# Minibinder design against NapF

A surface of small nonpolar side chains and exposed backbone poses two problems at once: a binder has to cover the greasy patches while leaving nearby polar groups with partners. The site considered here, on the ferredoxin-type protein NapF from Rhodospirillales, had this character. One stretch ran from Ile110 to Leu119 and another from Ser156 to Val160, each partly helix and partly loop.

Target sequence: MSGLMSRRTLLTRRTESRAPSGPRPPWSIDTFAAACDGCGACLTSCPEHILVKGADGRPVVDFTRGGCTFCGDCDTACVARDGRPAAIDRKAFDGAGSLPVLARLGAACISIQGVTCRLCGDPCESRAIKFRPLPGGRVLPEIADESCNGCGVCVSTCPVGALSMAPLVRA

Starting binder, 64 residues: QHYLYLIFKRLDKDNEYKIKIYRGDELKYEFPTPLNERVIRTLKLLLARQYRIKESYIKVFIIQ

The predicted pose of the binder on its target:
Amino acid sequence: MSGLMSRRTLLTRRTESRAPSGPRPPWSIDTFAAACDGCGACLTSCPEHILVKGADGRPVVDFTRGGCTFCGDCDTACVARDGRPAAIDRKAFDGAGSLPVLARLGAACISIQGVTCRLCGDPCESRAIKFRPLPGGRVLPEIADESCNGCGVCVSTCPVGALSMAPLVRA
Amino acid sequence: QHYLYLIFKRLDKDNEYKIKIYRGDELKYEFPTPLNERVIRTLKLLLARQYRIKESYIKVFIIQ
Repeated sequence: MSGLMSRRTLLTRRTESRAPSGPRPPWSIDTFAAACDGCGACLTSCPEHILVKGADGRPVVDFTRGGCTFCGDCDTACVARDGRPAAIDRKAFDGAGSLPVLARLGAACISIQGVTCRLCGDPCESRAIKFRPLPGGRVLPEIADESCNGCGVCVSTCPVGALSMAPLVRA
Repeated sequence: QHYLYLIFKRLDKDNEYKIKIYRGDELKYEFPTPLNERVIRTLKLLLARQYRIKESYIKVFIIQ
């Protein structure tokens, strides 16, 4: 094998796209990695096409592709087999917290820079994104954590990449 | 009638640009941004609304 493959810098800059990271699909059980065998049925069943294989070959949500509509197709596609429970099990959840991430706004937001923009609010069905008026006709987007359901549609809506989804951390 | 001039200059970092937005001769905004067709289209729409002008009065220049 040639030494070209052994150079960390070359691999980091050229071939290593960082493995997709993100939460497991909605309704993923606590023992997801033990239950999931990487079959890919949930990836092909997702009508929004937001599920991709993460570093371990198991599904994660890639919010750059779109947001979750909570349709349940991934749950329906994930079947118990080989003595393992289904890794995605909507019935094990009581509605809340099924997708444990929150939207976070970064400094790239053009509203923060002074160009009025409300684009992320339109698709936010839980109305978690509020727009506080400021002097000079500006608006400041604010995310109400308690209202955010983790769908992530705002991430792909933002043209400048100012939104991301961060893990929900319980105090 | 005042034109808006959107001037994108590539920064030394990969895929990063600095935009300067002029209304006539006056610099109104200056910030880093990615550059692609979606960013240009979005900025033209938002600025046309904000300044109450037609998009035809928004000129875009990309420089080294």

All structures and binding outcomes here were computed, and none was checked by experiment.

The binder presented its third strand, the following loop and its first helix to NapF. On the strand, Tyr29 lay against the target's Gly114 and Val115, and Phe31 against Ile110 and Gln113, while Pro34 in the loop met Val160. On the helix, Arg38, Val39 and Thr42 gathered around the target's Pro159, Leu46 touched Cys117, and Leu47 touched Val115. Arg38 and Gln50 made hydrogen bonds to the target backbone.

Each round tested one binder mutation against the working design, meaning the best design up to that point.

## The helix at Pro159

Round 1 introduced R38Q, and predicted binding dropped sharply. The binder's Arg38 had hydrogen-bonded to the backbone of the target's Ser156 and Thr157 while resting against Pro159. With glutamine, the binder could not be placed reliably. Glutamine is shorter and uncharged, and may have lacked the reach to cover this patch.

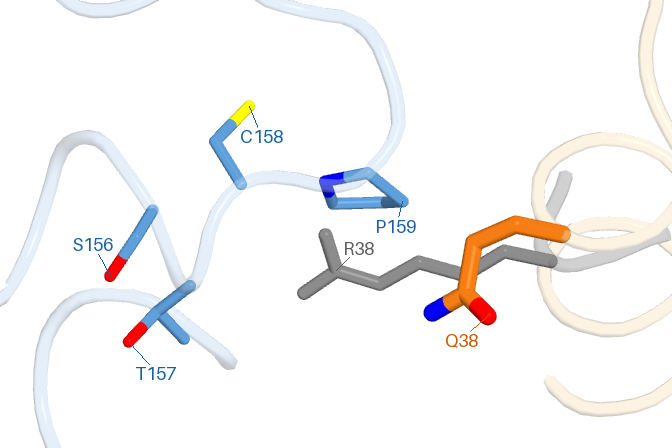
R38Q near Ser156, Thr157, Cys158 and Pro159, with the old side chain in gray, the new one in orange and target residues in blue. Dashes in these pictures mark polar contacts in a single prediction; the text goes by what most predictions agree on, which may be fewer bonds.

## The strand along Ile110, Gln113 and Val160

When F31L was introduced in round 2, binding was predicted to weaken greatly. The ring of Phe31 had lain against the target's Ile110 and Gln113, and the leucine variant had no dependable bound position. Leucine is also hydrophobic, so the broad, flat shape of the ring probably mattered.

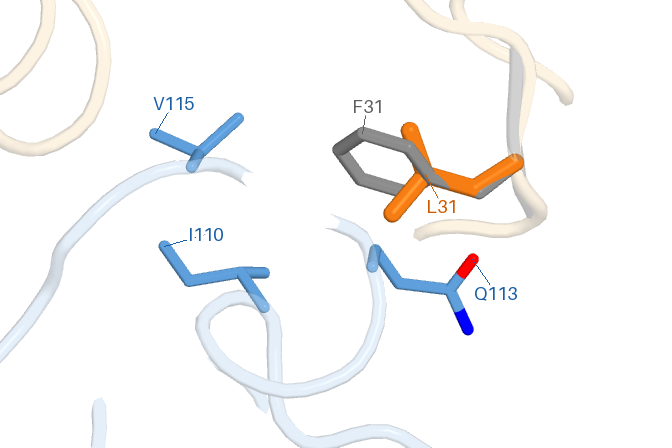
F31L laid onto the earlier design's pose, beside target Ile110, Gln113 and Val115.

For E30K, in round 3, predicted binding was lower, and the binding mode became uncertain. Glu30 had only grazed the target's Gln113, so direct contacts did not explain the loss. Reversing the charge may have been unfavorable near a target rich in arginine.

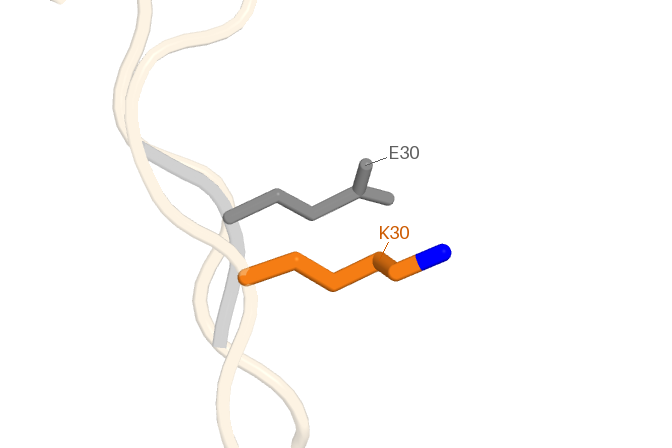
E30K, with no target residue close enough to be drawn.

Modelling in round 4 suggested that T33I greatly enhanced recognition of the target. Thr33 had scarcely reached the target's Val160, whereas isoleucine settled against it. Both residues branch at the beta carbon and suit a strand, but isoleucine is longer and has no hydroxyl, which probably made it a better neighbor for valine. T33I was carried into the working design.

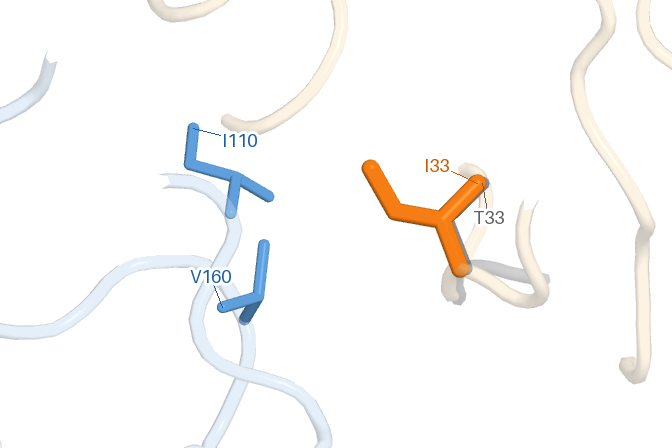
T33I beside target Ile110 and Val160.

## The helix and strand around Gln113 to Cys117

L46N, in round 5, was predicted to be a wash. Leu46 had rested on the target's Cys117, and asparagine instead formed a hydrogen bond to the backbone of Thr116. Elsewhere, the binder's Val39 regained a contact with Pro159, and Gln50 bonded to the backbone of Gly114. The polar contacts may have offset the lost packing. Leu46 was retained.

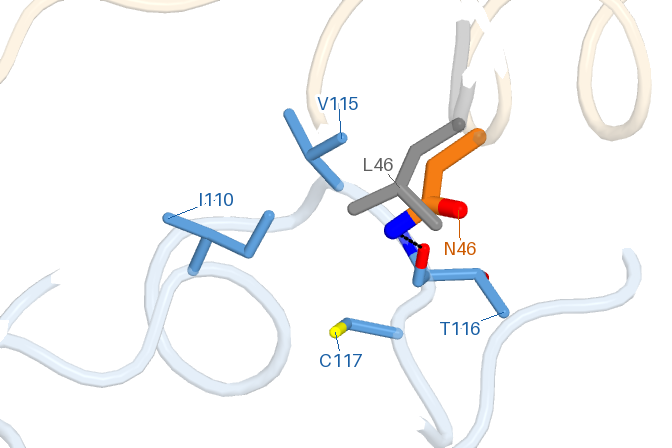
L46N among target Ile110, Val115, Thr116 and Cys117.

In round 6, the predicted outcome for F31S was a large loss against the working design. Phe31 by then touched the target's Val115 as well as Ile110 and Gln113. Serine left the complex without a convincing arrangement, plausibly because so small and polar a side chain could not cover that surface.

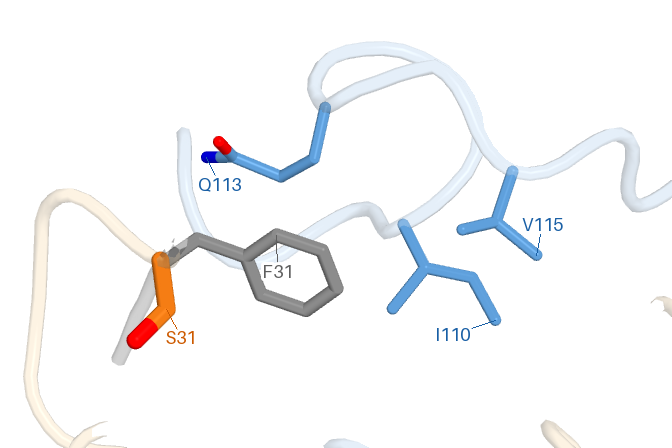
F31S overlaid on the earlier design's pose, with target Ile110, Gln113 and Val115.

With L46F in round 7, modelled binding fell steeply. Leucine had fitted against the target's Cys117, but no reliable complex emerged with phenylalanine. Since asparagine, which is close to leucine in size, had been tolerated, the limit here seemed to be space more than polarity.

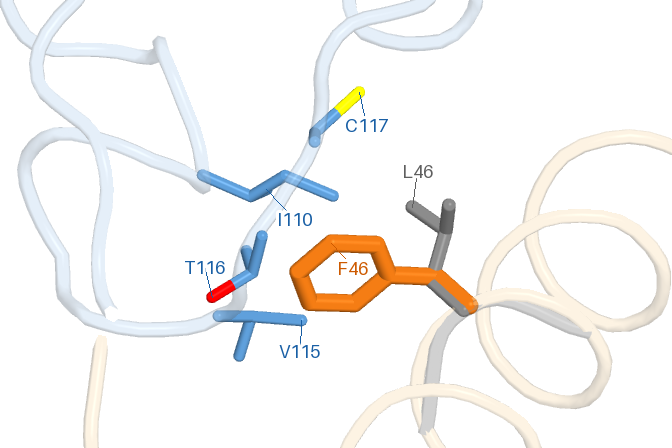
L46F laid onto the earlier design's pose, near target Ile110, Val115, Thr116 and Cys117.

When round 8 introduced E30D, binding was expected to stay about the same. The shorter aspartate gave up the faint touch on the target's Gln113 and made no lasting contact of its own. Together with the lysine result, this suggested that charge counted for more than contact at this position. Glu30 stayed.

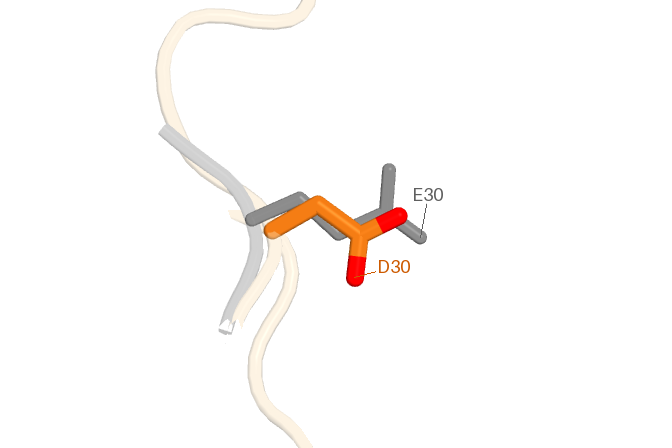
E30D, with no target residue near enough to appear.

For Q50G, in round 9, computed binding was much lower. Gln50 had hydrogen-bonded to the backbone of the target's Thr116, and with glycine the binder's placement was in doubt. Glycine removes the side chain and also tends to destabilize a helix, so either effect could have contributed.

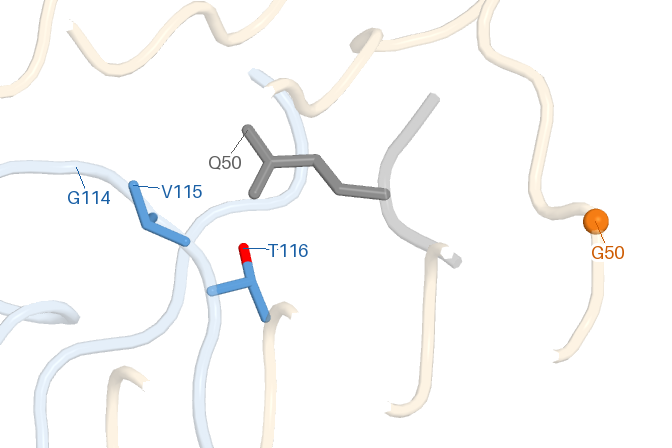
Q50G overlaid on the earlier design's pose, beside target Gly114, Val115 and Thr116.

## Side chains facing Pro159 and Val115

In round 10, modelling suggested that R38W had little effect on recognition of the target. Arginine's hydrogen bonds to the backbone of Ser156 and Thr157 disappeared, but tryptophan spread across Thr157, Cys158 and Pro159, and the binder's Val39 also met Pro159. Broad packing apparently stood in for the hydrogen bonds, which the smaller glutamine presumably could not manage. The working design kept Arg38.

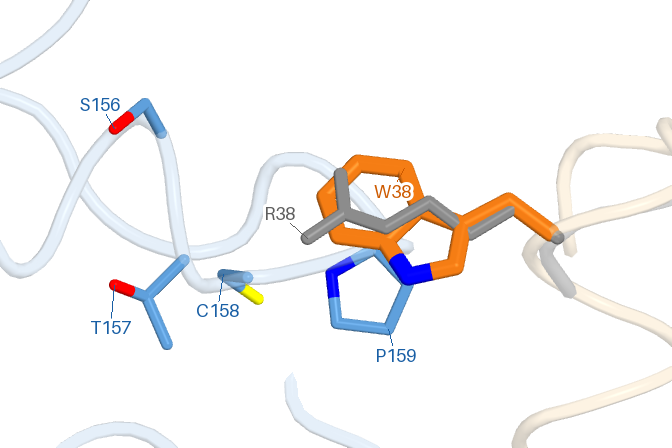
R38W beside target Ser156, Thr157, Cys158 and Pro159.

F31Y, in round 11, was predicted to be a major setback. Tyrosine kept phenylalanine's contacts with the target's Ile110 and Gln113 but lost Val115, while the binder's Gln50 gained a bond to the Gly114 backbone. The added hydroxyl may have shifted the ring or been buried without a partner. An aromatic ring alone was evidently not enough.

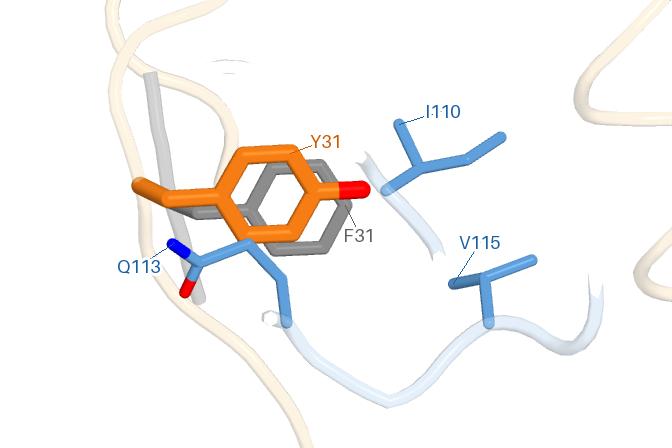
F31Y beside target Ile110, Gln113 and Val115.

Compared with the working design, the computed outcome for Q50L in round 12 was a heavy loss, with no trustworthy bound arrangement. Leucine favors helices and has similar bulk to glutamine, but its side chain cannot hydrogen-bond to the backbone of the target's Thr116. That pointed to the missing amide as a likely cause for both the leucine and glycine results.

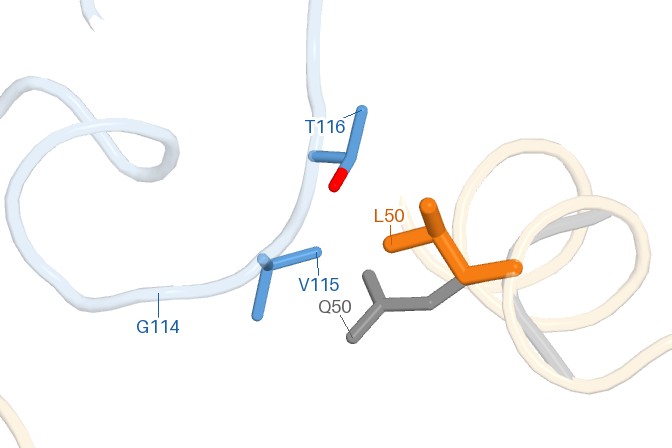
Q50L laid onto the earlier design's pose, near target Gly114, Val115 and Thr116.

Given T42Y in round 13, predicted binding dropped a long way. Thr42 had sat against the target's Pro159, and tyrosine kept that contact while extending to Leu119. The extra contact did not account for the loss, though a large ring at this point on the helix may have disturbed the fit of its neighbors.

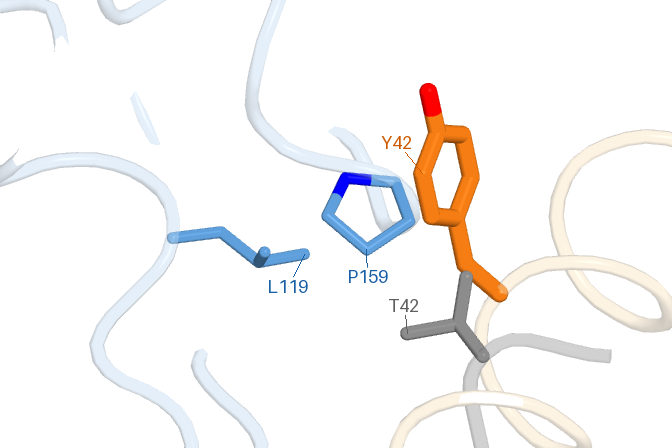
T42Y beside target Leu119 and Pro159.

## Strand and helix contacts from Gly114 to Val160

With Y29L introduced in round 14, binding was predicted to improve. In the working design, Tyr29 had lain against the target's Gly114 and Val115 and hydrogen-bonded to the Gly114 backbone. Leucine touched only Gly114, but the binder's Leu43 and Leu46 now reached Val115, and Gln50 took up a bond to the Gly114 backbone. The smaller side chain seemed to let the helix close in on this loop. Y29L joined T33I in the working design.

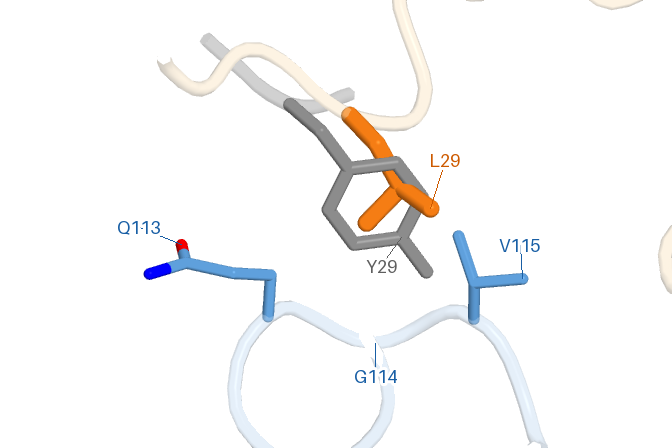
Y29L beside target Gln113, Gly114 and Val115.

For I33F, in round 15, modelled binding was lower. Phenylalanine kept isoleucine's contact with the target's Val160 and added Ile110, and the binder's Gln50 came against Val115. However, Pro34 lost touch with Val160, and Arg38 lost its bonds to the backbone of Ser156 and Thr157. The ring probably pushed this end of the interface out of position.

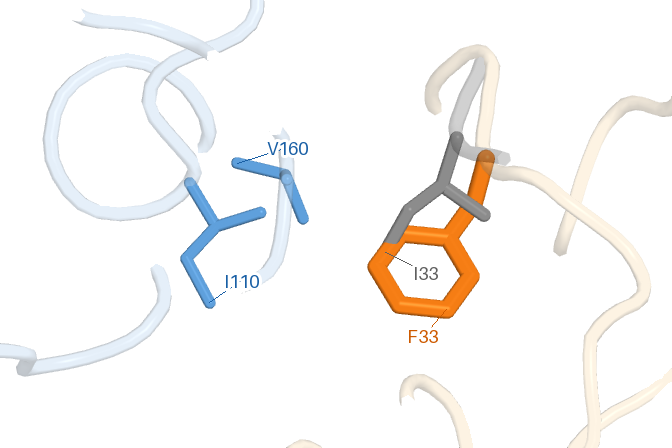
I33F beside target Ile110 and Val160.

The modelling in round 16 indicated that T42V left recognition of the target essentially unchanged. Valine rested on the target's Pro159 just as threonine had. The two have nearly the same shape, so this result and the tyrosine one suggested that compactness mattered here and the hydroxyl did not. Thr42 was kept.

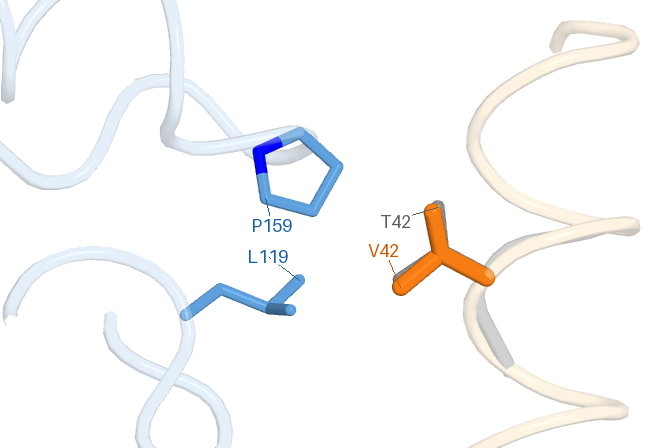
T42V near target Leu119 and Pro159.

F31I, in round 17, was likely a setback for predicted binding. Isoleucine still met the target's Ile110 and Gln113 but, like tyrosine, missed Val115. Its branched side chain apparently could not span the patch that phenylalanine covered, and Phe31 remained.

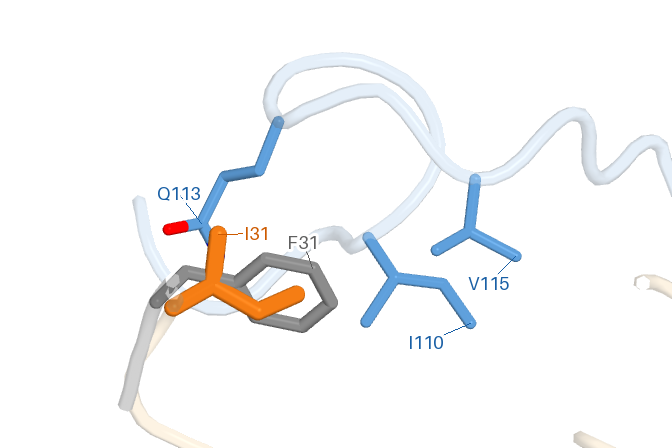
F31I beside target Ile110, Gln113 and Val115.

## What the NapF site favors

The best design overall carried T33I and Y29L. Its predicted binding was far better than that of the starting binder, and its interface was modelled with confidence.

Final binder: QHYLYLIFKRLDKDNEYKIKIYRGDELKLEFPIPLNERVIRTLKLLLARQYRIKESYIKVFIIQ

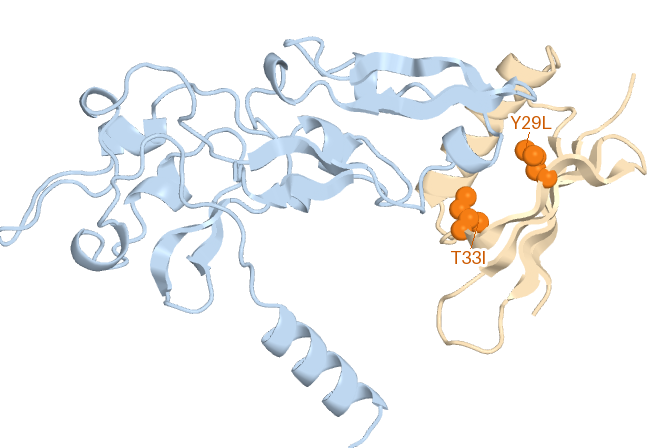
The whole final complex, with the target in pale blue, the binder in pale orange and the side chains that differ from the start as orange spheres.

On the binder's strand, the predictions favored phenylalanine at position 31, spanning the target's Ile110, Gln113 and Val115. Leucine, isoleucine, serine and tyrosine all fared worse. Medium-sized aliphatic residues suited the positions on either side: Leu29 against Gly114, and Ile33 joining Pro34 against Val160. Position 30 needed no steady contact and accepted either acidic residue.

On the helix, the predictions favored a large side chain at position 38, either arginine bonding to the backbone of Ser156 and Thr157 or tryptophan covering the area around Pro159. Position 42 called for a compact threonine or valine on Pro159. Leu43, Leu46 and Leu47 surrounded Val115, with Leu46 also touching Cys117 and asparagine tolerated in its place earlier on. Position 50 called for glutamine, whose amide reached the backbone of Gly114 and Thr116.

The predictions argued against aromatic rings at positions 29, 33, 42 and 46, lysine at 30, glutamine at 38, and loss of the hydrogen-bonding side chain at 50. Across the site, they favored side chains sized to let the strand and helix sit against NapF together, even where a larger residue could touch more of the target.